# Reading a nanobody interface on a MAGE domain

The target, a MAGE domain-containing protein from Ditrysia: MSKRKSNKSIADVDVPDLKEAVIECVRFIVCREGSKIPIKRAEVVKHLETTCSTPSNLVNKVVLEANNTLKRVYGYKLIQIEKKSDPKYIIVLDEDCESLDSSTLDQDQRRLLISALLHIFMSGGPVKEDDMWMFLSEAGVLDENDYAGRKIMTKTFTRQMYLTYTKVGDGDMARTVFDWGQRATEELPKMYLLKKMAEAFEKSPDHWCEQYKAATEETGSNT

The starting nanobody: QVQLVESGGGLVQAGGSLRLSCAASGSDLSDLIMGWYRQAPGKQRELVATILLPAFTMYADSVKGRFTISRDNAKNTVYLQMNSLKPEDTAVYYCRHLGLDYPESYDYWGQGTQVTVSS

The site was largely helical, with hydrophobic target residues such as I114, L118 and F201 alongside charged ones such as R110, R111, K196 and E199. All structures and binding changes here were predicted by computation, not observed. Numbering runs sequentially along each chain, without an antibody scheme. Replacements were all in the binder, and each trial was compared with the baseline, the best design up to then.

## 1. M58E and Y102F

Following M58E and Y102F, predicted binding was essentially unchanged. In CDR2, E58 kept methionine's contact with target F201, trading packing on K203 for a hydrogen bond to H207. In CDR3, F102 retained target E187 but lost P189 and Y192. Gains and losses may have cancelled, and the baseline stayed.

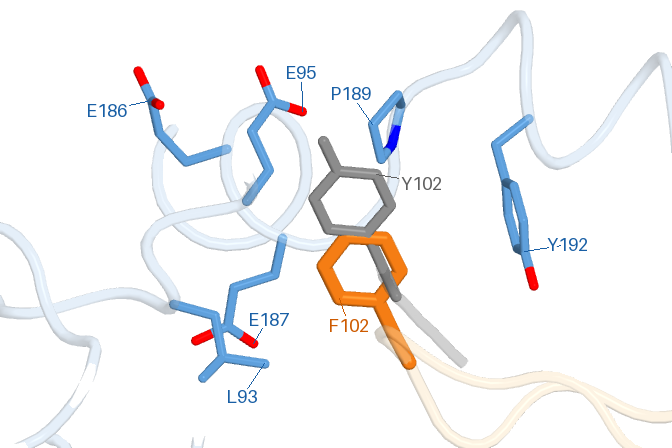
Y102F near target E187, P189 and Y192, with the old side chain gray, the new one orange and target residues blue. Dashes in these pictures mark polar contacts in a single prediction; only those that persist from model to model count as bonds in the text.

## 2. R96D and D101I

Assessed together, R96D and D101I underperformed the baseline in the prediction. Two CDR3 salt bridges disappeared, from R96 to target E199 and from D101 to target R110, and the pose shifted. I101 packed on target I114, apparently too little compensation for the lost charge pairing.

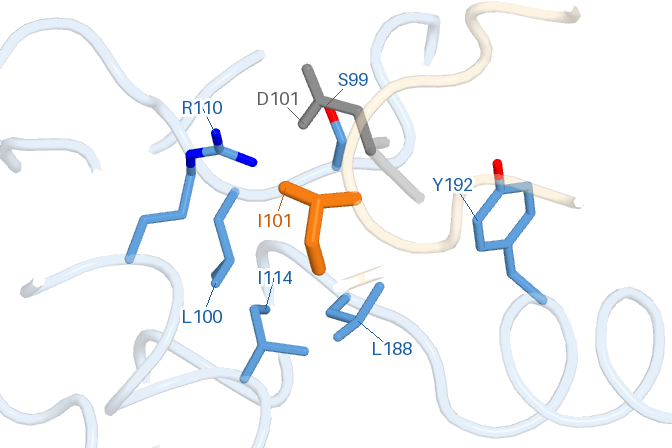
D101I near target R110, I114 and Y192.

## 3. D31I and L32A

The prediction was that D31I with L32A strengthened binding. In CDR1, D31 had only grazed target R111, whereas I31 packed against both R111 and I114. A32 gave up leucine's contact with target I114. Hydrophobic coverage thus moved along the loop, perhaps to a better placement, though neither replacement was tested alone. This design became the baseline.

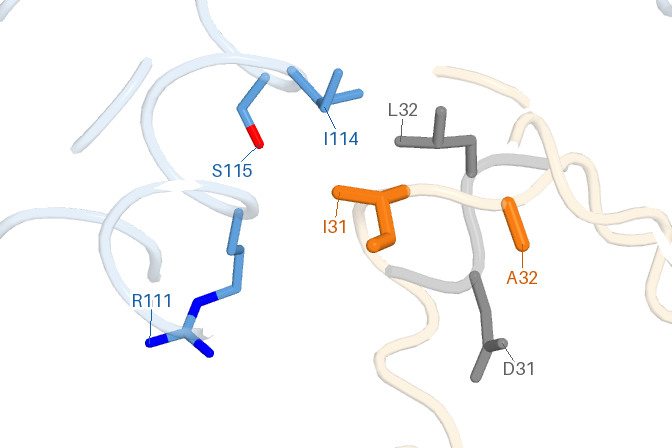
D31I and L32A near target R111, I114 and S115, with the old binder overlaid on the new pose.

## 4. T50I and D101S

With T50I and D101S, the binder was expected to grip the target less well. In CDR2, I50 added packing on target A200 to that on F201. S101 still hydrogen-bonded to target R110, but lost the salt bridge and the backbone bond to Y192. As in trial 2, losing the aspartate's charge plausibly hurt.

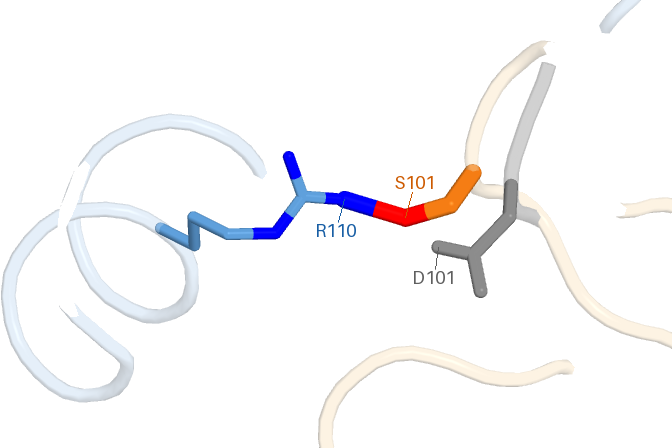
D101S beside target R110.

## 5. L52F and L100Q

In predicted binding, L52F with L100Q made the binder far inferior to the baseline. F52 in CDR2 added target M122 and F201 to leucine's contacts with L118 and M197. In CDR3, polar Q100 lost leucine's packing on target L193 and K196. The ring may have crowded its hydrophobic patch, or glutamine may have suited its surroundings poorly.

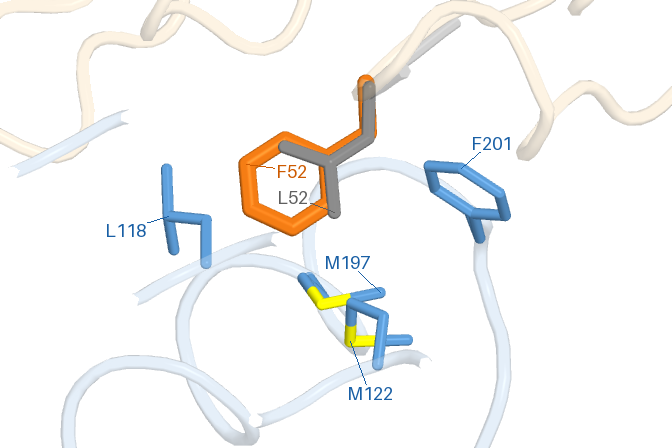
L52F among target L118, M122, M197 and F201.

## 6. D28Y and F56M

The computed consequence of D28Y and F56M was a gain in binding. D28 in CDR1 had no stable partner, while Y28 packed on target S102 and R110 and hydrogen-bonded to R110. In CDR2, flexible M56 kept phenylalanine's contacts with target M122, M197 and F201 and also reached W208. Binder L29 and N76 gained hydrogen bonds to target Q107 and R111, respectively. Either replacement could have driven the gain, and both entered the baseline.

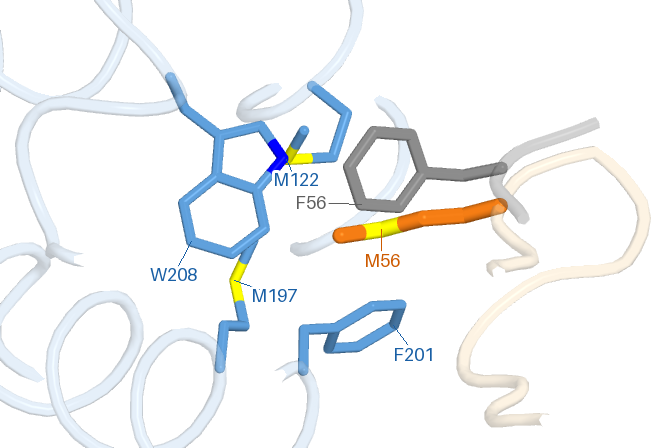
F56M among target M122, M197, F201 and W208.

## 7. L98F and P103R

Following these CDR3 replacements, L98F and P103R, the complex showed impaired predicted binding. Position 98 moved from target K196 to E199 and A200. R103 packed on target L93 where proline had made only glancing contacts, but binder I31 lost its packing. Removing proline may have loosened a useful loop shape.

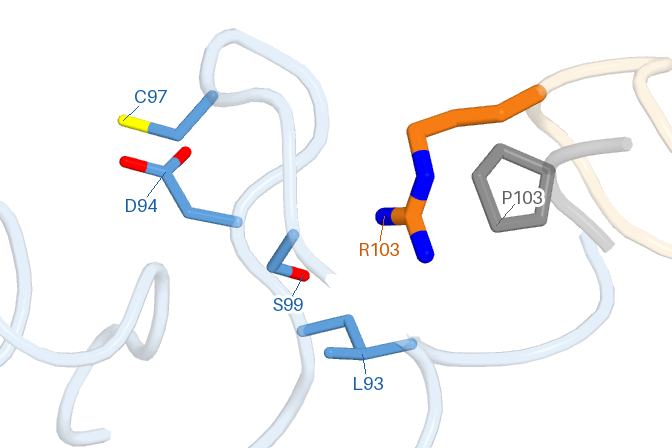
P103R near target L93, D94, C97 and S99.

## 8. P54R and L100I

P54R with L100I was computed to underperform the baseline. In CDR2, R54 exchanged proline's packing on target A139 for packing and a backbone hydrogen bond at E138. I100 lost firm contact with target L193 and K196. Binder Y28 also let go of target R110, so the cost may have arisen partly elsewhere.

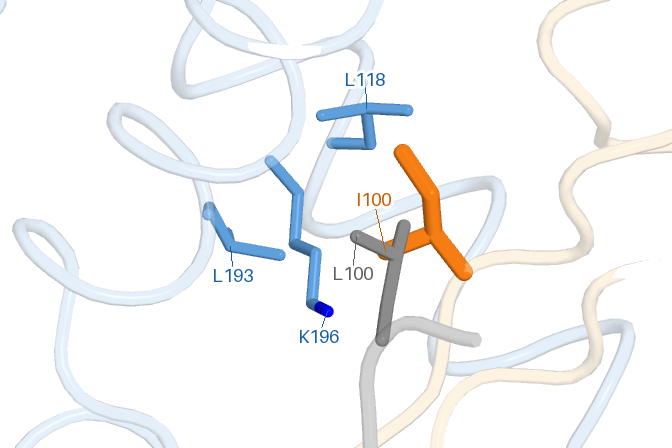
L100I near target L118, L193 and K196.

## 9. A55R and L98F

A55R with L98F was predicted to leave binding about the same. A55 in CDR2 had no lasting contact, whereas R55 formed a salt bridge with target E138. F98 again moved from target K196 to E199 and A200, and binder I31 again lost its packing. The new bridge brought no net gain, so the baseline stayed.

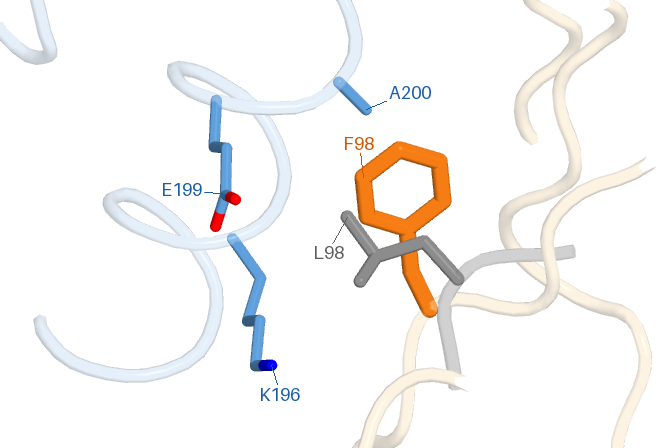
L98F near target K196, E199 and A200.

## 10. S30T and I33T

With S30T and I33T in CDR1, the modelled grip weakened. Position 30 remained peripheral. T33 kept target A200 and gained F201, but lost K196 and M197, which the larger, more hydrophobic isoleucine probably covered better. The bond from binder Y28 to target R110 also vanished.

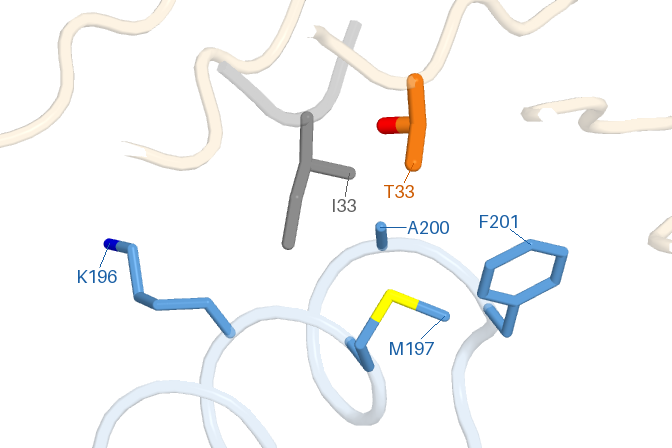
I33T near target K196, M197, A200 and F201.

## 11. I33M and L52N

For binding the target, I33M with L52N was predicted to be far inferior to the baseline. M33 retained only target A200. N52 retained only target F201, losing L118 and M197, and the pose shifted. A polar amide was probably a poor match for this hydrophobic patch.

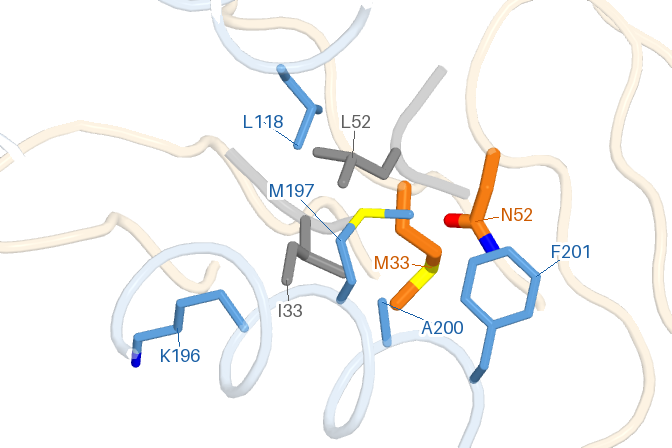
I33M and L52N near target L118, K196, M197, A200 and F201.

## 12. Y28I and S30G

The predicted consequence of Y28I and S30G was a loss of binding strength. I28 merely brushed target Q107, giving up tyrosine's contacts with S102 and R110. G30 lost serine's faint contacts. Tyrosine's reach and hydroxyl likely mattered, although glycine may also have loosened CDR1.

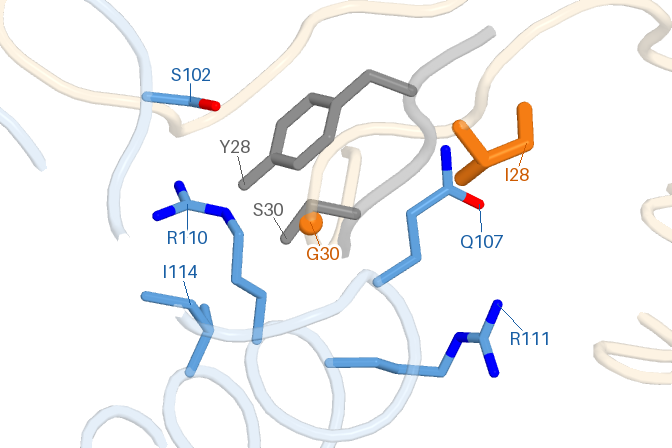
Y28I and S30G near target S102, Q107, R110, R111 and I114.

## 13. L53Y and P103R

Following L53Y and P103R, computed binding was impaired. Y53 in CDR2 packed on target L118 and F135, just as leucine had. R103, replacing a lightly engaged proline, now lay near the like-charged target R110. Repulsion was possible here, but loss of proline's rigidity would fit both trials containing P103R.

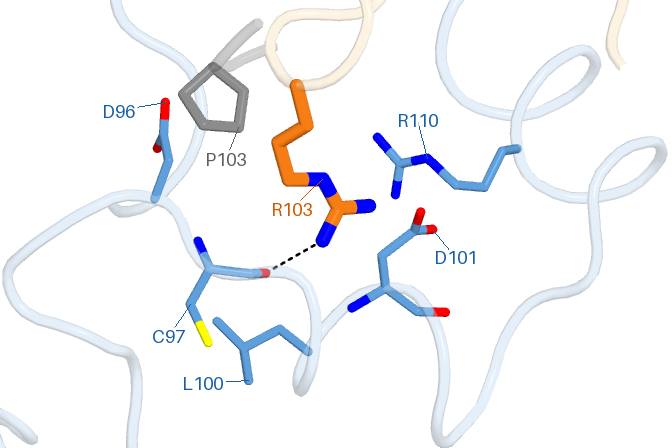
P103R near target D96, C97 and R110, with the old binder overlaid on the new pose.

## 14. L29M and L98I

Assessed as a pair, L29M and L98I were predicted to perform like the baseline, which was kept. M29 in CDR1 preserved the backbone hydrogen bond to target Q107 and added packing there. I98 swapped target K196 for A200. Both positions seemed tolerant of similar hydrophobic side chains.

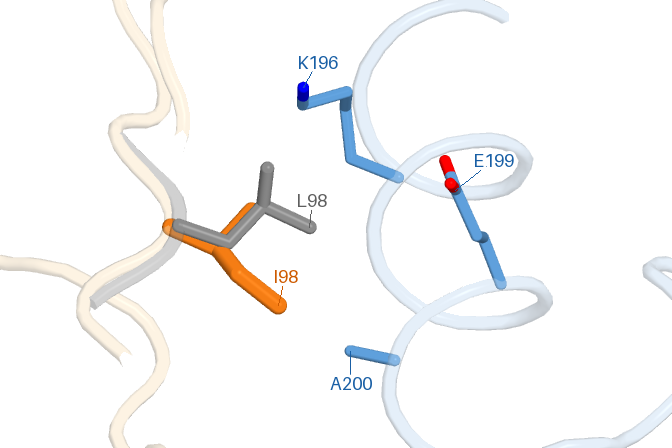
L98I near target K196, E199 and A200.

## 15. L98M and L100I

The expectation was that L98M with L100I left binding about unchanged. M98 kept target K196 and added E199 and A200, while I100 held L193 but lost K196. This apparent tolerance of I100 pointed toward P54R as the liability in trial 8, though M98 might have compensated here. The baseline stayed.

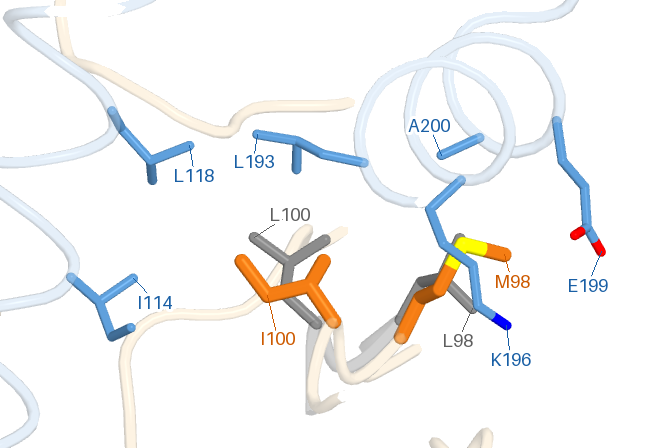
L98M and L100I near target L193, K196, E199 and A200.

## 16. M58N and Y102F

With M58N and Y102F, the predicted grip was worse. N58 packed on target F201 and hydrogen-bonded to its backbone, but lost K203. F102 kept tyrosine's contacts and added target L188. The contacts did not clearly explain the decline, since trial 1 had also lost target K203 without a net cost.

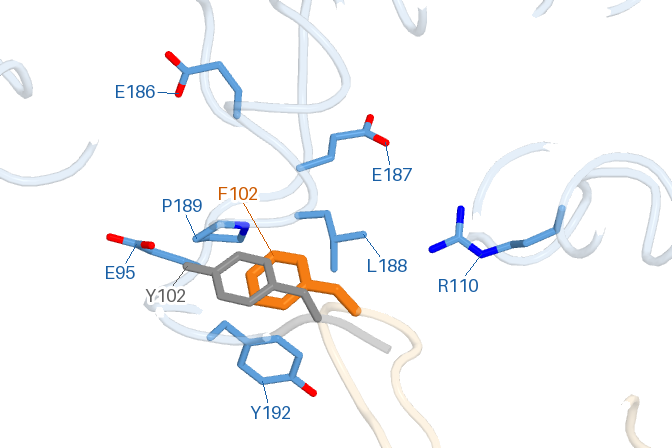
Y102F near target E187, L188, P189 and Y192.

## 17. L52V and L53G

In modelled binding, L52V with L53G left the binder far inferior to the baseline. V52 held target M197 and F201 but no longer reached L118, and G53 lost both L118 and F135. Shrinking both leucines probably left the hydrophobic patch underfilled.

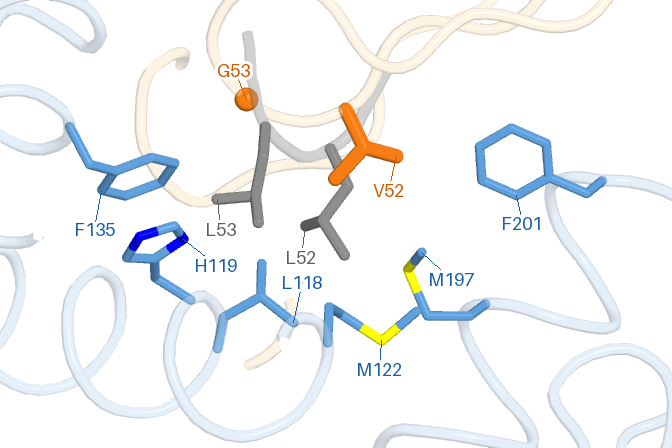
L52V and L53G near target L118, F135, M197 and F201.

## The resulting design

The best design came from trial 6 and carried D28Y, D31I, L32A and F56M. Its predicted binding was far better than the start's, with moderate confidence in the modelled interface.

Its sequence: QVQLVESGGGLVQAGGSLRLSCAASGSYLSIAIMGWYRQAPGKQRELVATILLPAMTMYADSVKGRFTISRDNAKNTVYLQMNSLKPEDTAVYYCRHLGLDYPESYDYWGQGTQVTVSS

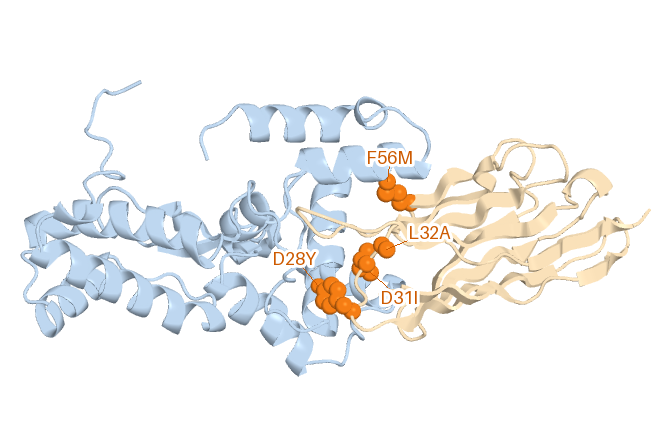
The whole final complex, target pale blue and binder pale orange, with side chains that differ from the start as orange spheres.

## What the target wants

The predictions favored hydrophobic coverage of target L118, M122, F135, M197 and F201 by binder L52, L53 and M56, with I33 beside them. Every trial replacing L52, whether with a larger, smaller or polar residue, fared far worse. In CDR1, the favored design placed tyrosine at 28 against target R110 and isoleucine at 31 against target R111 and I114. In CDR3, it kept two charge pairs, binder D101 with target R110 and binder R96 with target E199. Binder position 98 appeared to accept several hydrophobic side chains.

The predictions argued against polar residues at binder positions 33, 52 and 100, removing the charge at 101, and exchanging P54 or P103 for arginine. Because replacements came in pairs, these single-position preferences remained inferences. Extra contacts often brought no predicted gain when established ones were lost.